A tryptophan, set on a strand between a leucine and a serine, was the most distinctive residue of the site examined here. It belonged to a RuvC-like resolvase from unclassified Caudoviricetes, the target for a minibinder of 63 residues.

Target sequence: MNLCQCKCRYLLAIDPGLATGLSMIDLINPDDPVVLWSKELSVEEFWEVSEHYISRNDIHVVIERFIITPETGKLTEAPWSLELIGHVKFLCWKYARVVDLQAPSQKDFASNEKLRAVNFWHVGGEGHANDSLRHAMIWIVEHNRKWTRKLLV

Starting binder sequence: DSSSSFYFTKKGLKRILKNPKNRKAILDYLGLDEKEINSNIEKIQEEMGALKKKSLIEILKNQ

Predicted structure:
Amino acid sequence: MNLCQCKCRYLLAIDPGLATGLSMIDLINPDDPVVLWSKELSVEEFWEVSEHYISRNDIHVVIERFIITPETGKLTEAPWSLELIGHVKFLCWKYARVVDLQAPSQKDFASNEKLRAVNFWHVGGEGHANDSLRHAMIWIVEHNRKWTRKLLV
Amino acid sequence: DSSSSFYFTKKGLKRILKNPKNRKAILDYLGLDEKEINSNIEKIQEEMGALKKKSLIEILKNQ
């Protein structure tokens, strides 16, 4: 079995910001990905736990990239998003973990209806926790065509 | 504002509980017997979702 970047047991999905969404998905059956847990974290909380998860040798990381434009450069959360993304990329480099960066616009595909259809959406994950699951959904769609069919009605 | 705490899905929690180290840690924390898992899955889900971040890391250090 190939345990390379596309075959890791777990997917850690991150929506960085002042409130950071963090979700862990079990991929042991790649045709039936299962959200183990999902949470919003403060910046300090994320710094405290991120190395614990990223240091794992069976984990693949997906995170939203921050695209600098005149509009996004004025956002009050921009420095935190950039710092958190840098923090994650450094940890992934340090531990030789694969990290995939996703454009923010890719979340438009991962509607709430689609999240509900595969049991990813949940009330307590409103906002950033569910947004991290959108990144997970996009990653899984890109890596599993059979799962993608579950999203087509 | 919706209450934002840790969320486990039932399917995900059952997957976590299949690992003997995770199962022992969770059952010890909740004071439950192994045979009580299926009848208490919703209680376990609620209790795990209410955990503080440090308690969760300590309980699920093998997940």

All structures and changes in binding came from computational prediction, and none was measured. Every replacement was made in the binder, and the contact partners named for it belong to the target.

The first design changed isoleucine 57 to proline, in the fourth helix of a starting binder that could not be placed reliably on the target. The net result was improved predicted binding, and this design became the current lead. Pro57 rested against Val49 and His52 on a target helix, where its compact, rigid ring may have helped to define a docking position.

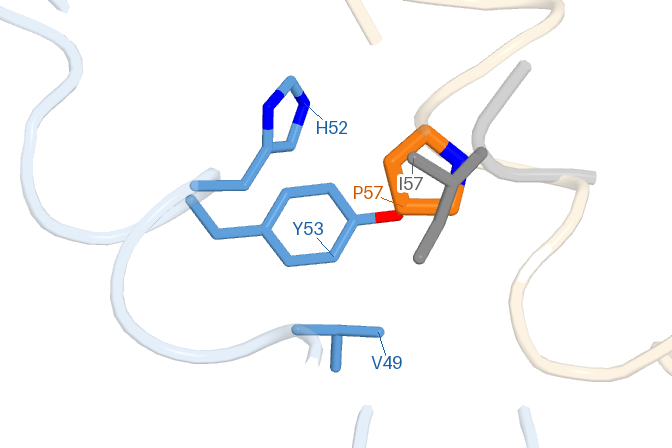
Isoleucine 57 to proline is shown with the old side chain in gray, the new one in orange, and target residues Val49, His52 and Tyr53 in blue. Here and below, any dashes link polar atoms that lie close in one sampled model; the discussion ignores those that don't recur across predictions.

The next design combined tyrosine 7 to valine with proline 57 to leucine. Tyr7, in the binder's opening loop, had paired its backbone with target Ser38 and lain against Ser38 and His122, while Pro57 had touched Val49 and His52. Introducing the pair greatly decreased predicted affinity, and it was discarded. No dependable binding arrangement remained, and the loss of either ring could have been responsible.

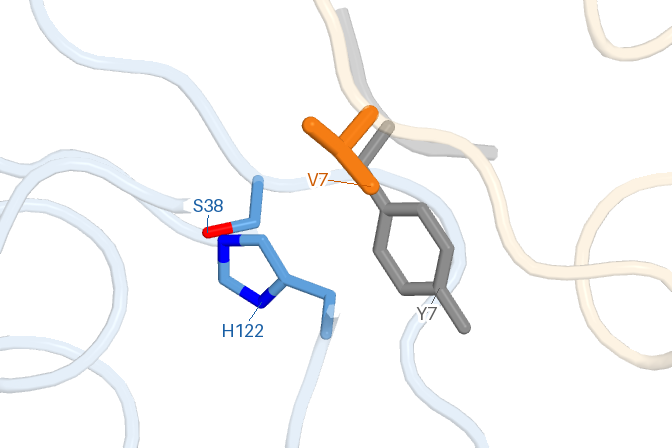
Tyrosine 7 to valine is shown beside target Ser38 and His122.

Phenylalanine 8 to tyrosine was then paired with lysine 11 to arginine. Phe8, in the loop, had leaned on target Trp37, and Lys11, in the first helix, had formed a salt bridge with Asp32 and touched Val34. Relative to the current lead, this design was predicted to bind far better, and it took over. Both new residues kept those partners, but the binder shifted, gaining hydrogen bonds from Ser4 to target Glu45 and from Ser5 to target Glu40 while its Phe6 left Trp37. This comparison could not apportion the gain between the replacements.

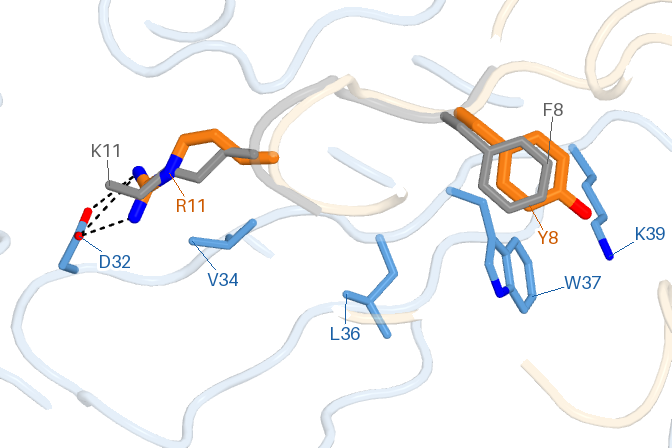
Lysine 11 to arginine and phenylalanine 8 to tyrosine are shown with target Asp32, Val34, Leu36, Trp37 and Lys39.

Lysine 61 to tyrosine altered a residue in the closing loop that had met target His52 through both packing and a backbone hydrogen bond. This replacement strongly disfavored modelled binding and was dropped. Tyr61 found no lasting partner, and the binder moved, giving up contacts at its Ser5 and Phe6. The bulky ring may have been hard to accommodate beside His52.

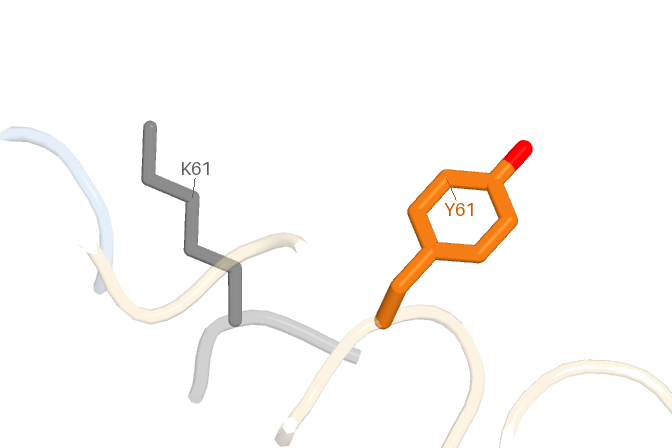
Lysine 61 to tyrosine is shown with the old binder laid onto the new pose and no target residue near enough to draw.

Lysine 53 to alanine shortened a fourth-helix residue that had no persistent target contact. Introduced into the binder, it gave an improved computed affinity and was carried forward. Ala53 settled against target Glu45, and in the shifted complex the binder's Phe6 regained Trp37. A small side chain probably let the helix sit closer, which seemed more useful than a positive charge near the glutamate.

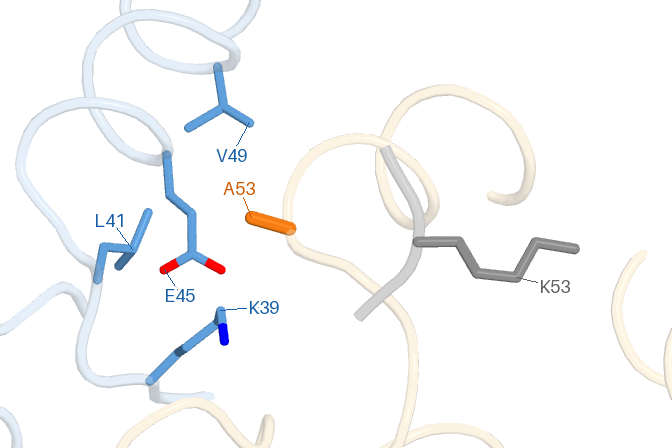
Lysine 53 to alanine is shown among target Lys39, Leu41, Glu45 and Val49, with the old binder laid onto the new pose.

Arginine 11 to lysine restored the original residue where arginine had bridged to target Asp32 and touched Val34. The upshot was much poorer predicted binding, so Arg11 stayed. Lysine kept both interactions, and the binder's Thr9 merely exchanged target Asn119 for Val35. Arginine evidently mattered in this background, but the contacts did not explain so large a loss.

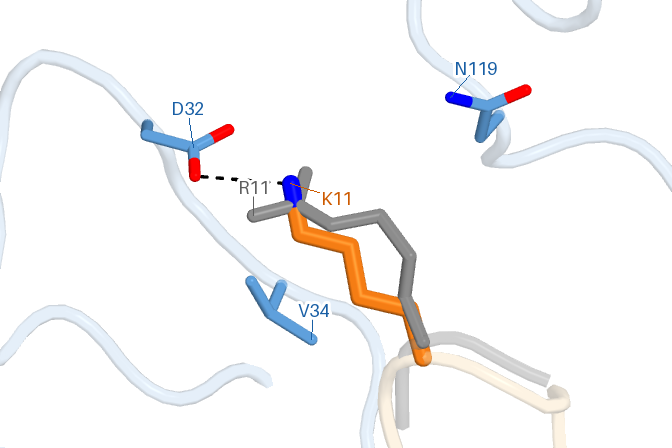
Arginine 11 to lysine is shown near target Asp32, Val34 and Asn119.

Serine 4 to threonine came with leucine 56 to phenylalanine. Ser4, in the opening loop, had made a backbone hydrogen bond to target Lys39, and Leu56, in the fourth helix, had lain against Trp37. Introducing them decreased expected affinity, and neither was kept. Thr4 bonded to Glu45 and Phe56 turned to Val49, while the binder's Phe6 lost Trp37 and its Pro57 lost His52. Uncovering the tryptophan was a plausible cause, although neither replacement was tested alone.

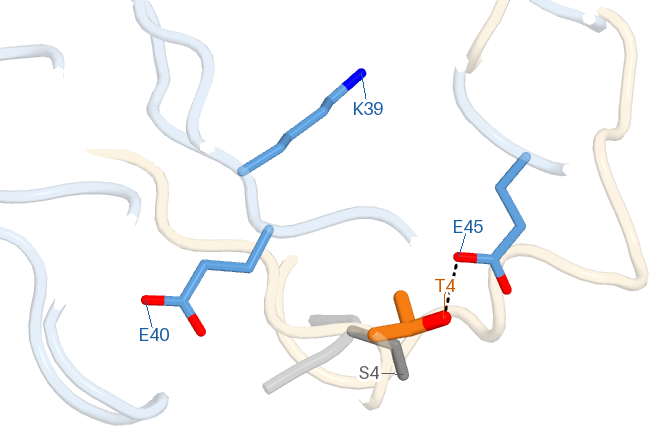
Serine 4 to threonine is shown with target Lys39, Glu40 and Glu45.

The following design joined tyrosine 8 to phenylalanine, arginine 11 to lysine and lysine 61 to proline. Tyr8 had contacted target Trp37 and Arg11 had engaged Asp32 and Val34, while Lys61 by now only grazed His52 and Arg56. Compared with the current lead, the combination was predicted to bind better, and all three were adopted. Positions 8 and 11 kept their partners, Pro61 made a backbone hydrogen bond to His52, and the binder's Arg15 gained a salt bridge with Asp32. Proline may have steadied the closing loop, and Arg15 may have offset the loss of Arg11, but these effects were not isolated.

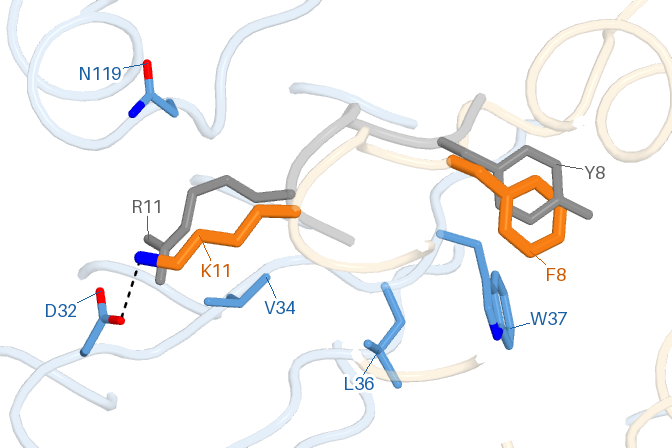
Arginine 11 to lysine and tyrosine 8 to phenylalanine are shown with target Asp32, Val34, Leu36, Trp37 and Asn119.

Serine 4 to valine was tried with lysine 54 to serine. Ser4 had hydrogen-bonded to target Lys39 and Glu40, and Lys54, in the fourth helix, had only brushed Glu48 and Val49. The pair had an essentially neutral influence on modelled binding and was not retained. Val4 preserved the backbone bond to Lys39, which needs no hydroxyl, and Ser54 remained at the fringe, which probably explained the tolerance.

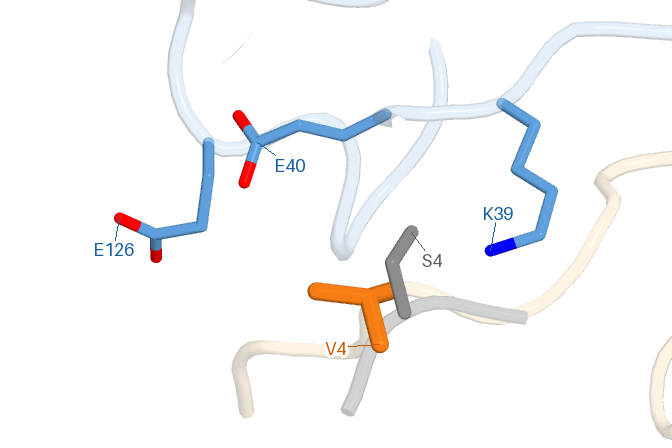
Serine 4 to valine is shown beside target Lys39, Glu40 and Glu126.

Serine 2 to arginine and lysine 11 to tyrosine replaced an unengaged loop residue and a partner of target Asp32 and Val34. Together they gave a computed affinity that was roughly conserved, and the current lead stood. Arg2 reached Ala19 and paired its backbone with Ser42, whereas Tyr11 lost the salt bridge and only skimmed Val34 and Asn119. Either the gain and loss cancelled or neither mattered much.

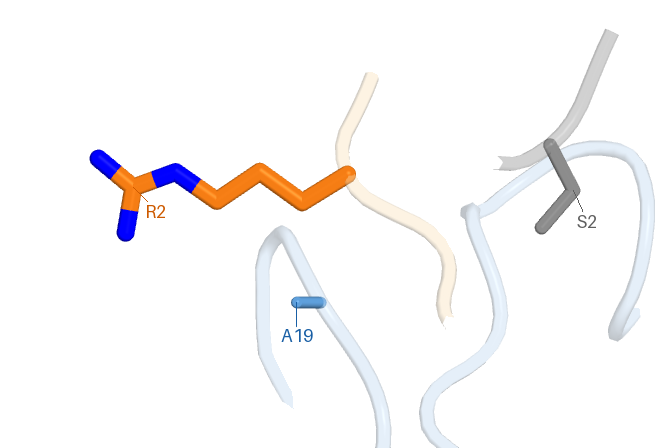
Serine 2 to arginine is shown near target Ala19, with the old binder laid onto the new pose.

Another design combined tyrosine 7 to lysine, lysine 11 to glutamine and proline 57 to tyrosine. On the target, Tyr7 had engaged Ser38 and His122, Lys11 had met Asp32 and Val34, and Pro57 had rested on His52 and Tyr53. On balance, predicted binding was about unchanged, and the design was set aside. Lys7 kept both contacts, Gln11 retained only Val34, and Tyr57 lay against Val49 and His52 while bonding to the backbone of Glu48. Position 7 apparently did not require a ring, perhaps because a long lysine chain could also reach His122.

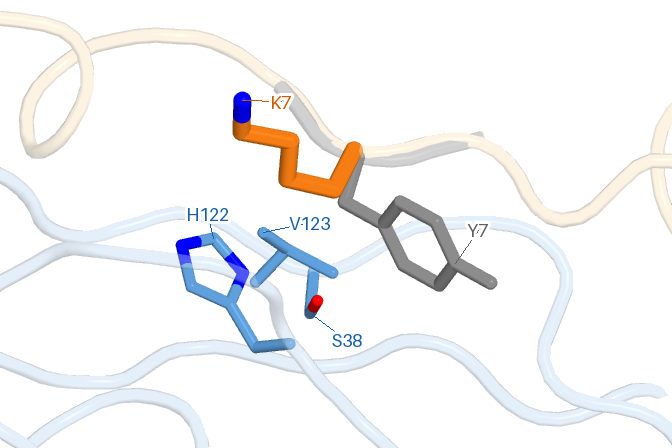
Tyrosine 7 to lysine is shown with target Ser38, His122 and Val123.

Serine 5 to aspartate accompanied arginine 15 to valine. Ser5 had scarcely reached target Ser38 and Lys39, but Arg15, in the first helix, had formed salt bridges with Asp26 and Asp32 and touched Ile28 and Val34. Introducing both left expected affinity about the same, and the current lead remained. Asp5 stayed peripheral and Val15 met Leu36. New backbone bonds from the binder's Ser2 and Ser4 to target Ser42 and Glu40 may have compensated for the lost charge pairs.

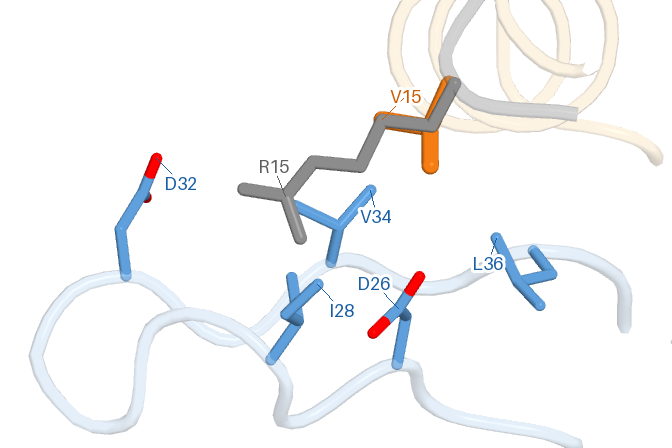
Arginine 15 to valine is shown among target Asp26, Ile28, Asp32, Val34 and Leu36.

Lysine 11 to glutamate, made alone, reversed the charge of a residue that had bridged to target Asp32 and touched Val34. Relative to the current lead, it was predicted to bind about equally and was not adopted. Glu11 kept the Val34 contact without the salt bridge. That bridge therefore seemed dispensable in this background, possibly because the binder's Arg15 also engaged Asp32.

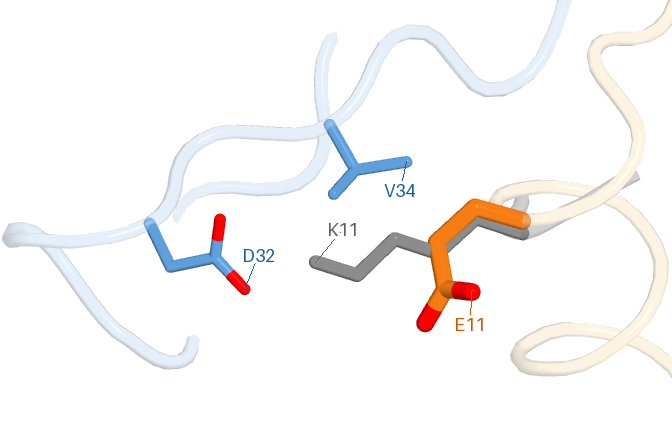
Lysine 11 to glutamate is shown beside target Asp32 and Val34.

Arginine 15 to lysine preserved the charge of the residue that had spanned target Asp26, Ile28, Asp32 and Val34. The replacement was close to neutral for modelled binding, and Arg15 stayed. Lys15 touched Asp26 and Val34 without either salt bridge, while the binder's Thr9 gained a backbone bond with target Leu36. Here too, backbone pairing may have made up for the lost bridges.

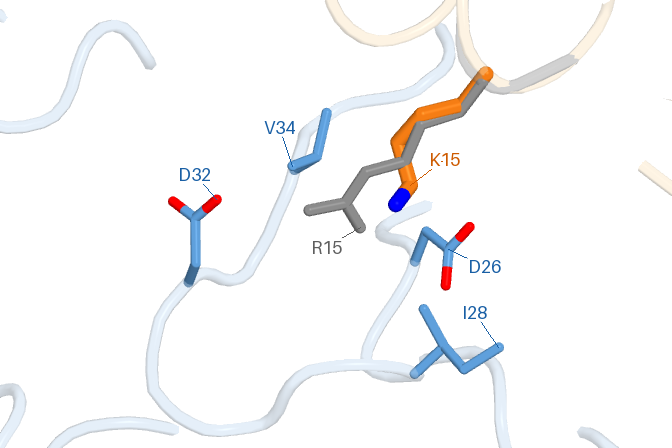
Arginine 15 to lysine is shown with target Asp26, Ile28, Asp32 and Val34.

Phenylalanine 6 to leucine was combined with lysine 11 to glutamate. Phe6, in the opening loop, had lain against target Trp37 and Lys39, and Lys11 had engaged Asp32 and Val34. In the binder, the pair gave a reduced computed affinity and was rejected. Leu6 reached the same partners, and Glu11 kept only Val34. Because the glutamate had been neutral alone, leucine was the likelier cause, perhaps matching the flat indole of Trp37 less well than an aromatic ring.

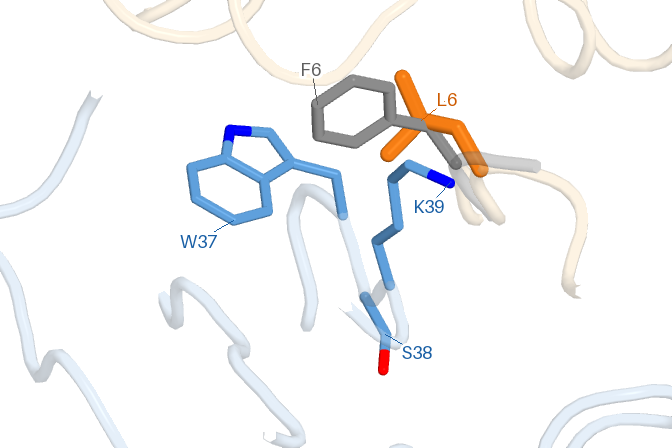
Phenylalanine 6 to leucine is shown near target Trp37, Ser38 and Lys39.

Phenylalanine 8 to valine changed the other loop residue that had rested on target Trp37. The result was far poorer predicted binding, and Phe8 was kept. Val8 hardly reached Leu36 and Trp37, and hydrogen bonds to the target were lost at the binder's Ser4, Pro61 and Gln63. As both phenylalanine and tyrosine had served here, a large ring probably anchored an arrangement on which both ends of the binder depended.

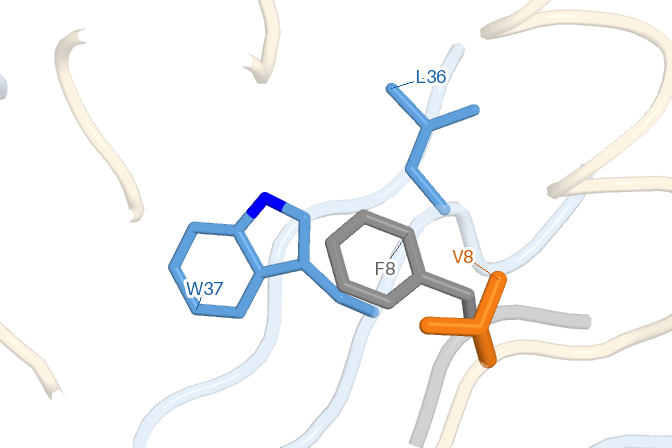
Phenylalanine 8 to valine is shown beside target Leu36 and Trp37.

Serine 2 to tyrosine was paired with alanine 53 to leucine. Ser2 had lacked a stable partner, and Ala53 had touched target Glu45. Introducing the two lowered expected affinity, and they were discarded. Yet Tyr2 contacted Leu18, Ala19 and Ser42, pairing its backbone with the last, and Leu53 spread across Lys39, Leu41, Glu45 and Val49. The added contacts did not explain the loss, although leucine may have held the helix farther from the target.

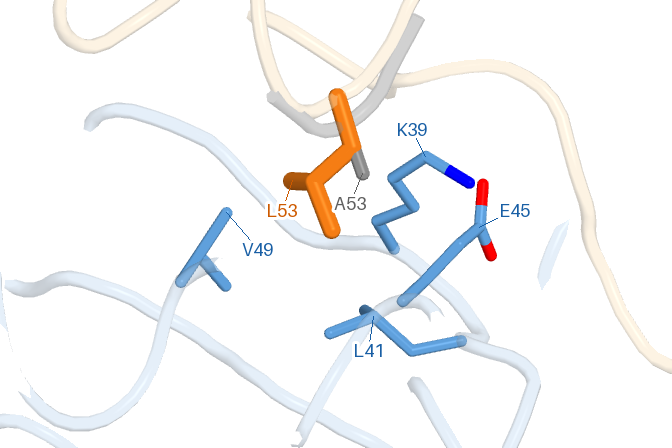
Alanine 53 to leucine is shown among target Lys39, Leu41, Glu45 and Val49.

A further design brought together serine 4 to valine, phenylalanine 6 to arginine and alanine 53 to leucine. On the target, Ser4 had bonded to Lys39 and Glu40, Phe6 had covered Trp37 and Lys39, and Ala53 had met Glu45. Against the current lead, it was predicted to bind worse and was not kept. Val4 disengaged, Arg6 made only a backbone bond to His122, and Leu53 lay against Trp37, Leu41 and Val49. Losing the ring at 6 or adding bulk at 53 would each fit earlier results, but their shares could not be separated.

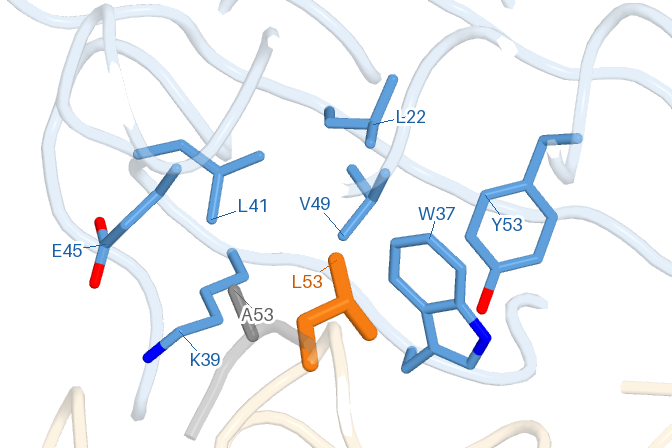
Alanine 53 to leucine is shown with target residues including Trp37, Lys39, Leu41, Glu45 and Val49.

The best design overall was the eighth, which was predicted to bind far better than the start and had a confidently modelled interface. With positions 8 and 11 restored, it carried only isoleucine 57 to proline, lysine 53 to alanine and lysine 61 to proline.

Final binder sequence: DSSSSFYFTKKGLKRILKNPKNRKAILDYLGLDEKEINSNIEKIQEEMGALKAKSLPEILPNQ

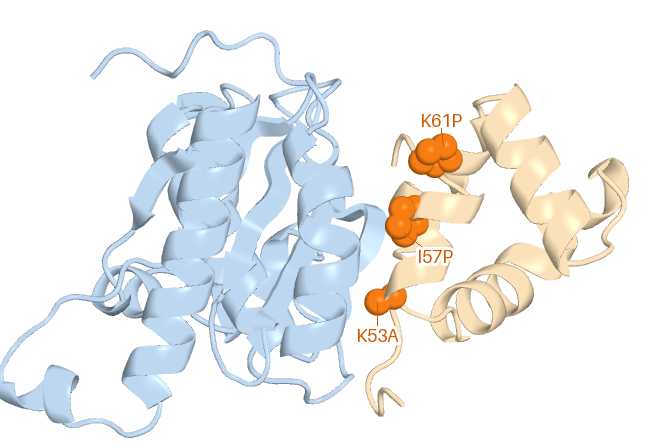
The whole final complex is shown with the target in pale blue, the binder in pale orange, and the side chains that differ from the start as orange spheres.

Taken together, the predictions favored a binder that surrounded target Trp37 with aromatic rings at positions 6 and 8 and a leucine at 56. Its opening loop ran along the same target strand, with hydrogen bonds from position 4 to Lys39 and Glu40, from 7 to Ser38 and from 9 to Val35. Against the target helix, the favored combination was a small alanine at 53 with prolines at 57 and 61, although tyrosine at 57 was tolerated alongside other replacements. The binder's Asn62 and Gln63 completed the interface with hydrogen bonds to target Tyr10, Trp37 and Arg56.

Basic residues at binder positions 11 and 15 complemented the target's Asp26 and Asp32. In the best design either could be exchanged with little predicted effect, even though arginine at 11 had mattered greatly in an earlier background. The predictions argued most clearly against valine at 8 and tyrosine at 61. Less directly, from combined replacements, they argued against a nonaromatic residue at 6, a bulky one at 53, valine at 7 with leucine at 57, and threonine at 4 with phenylalanine at 56.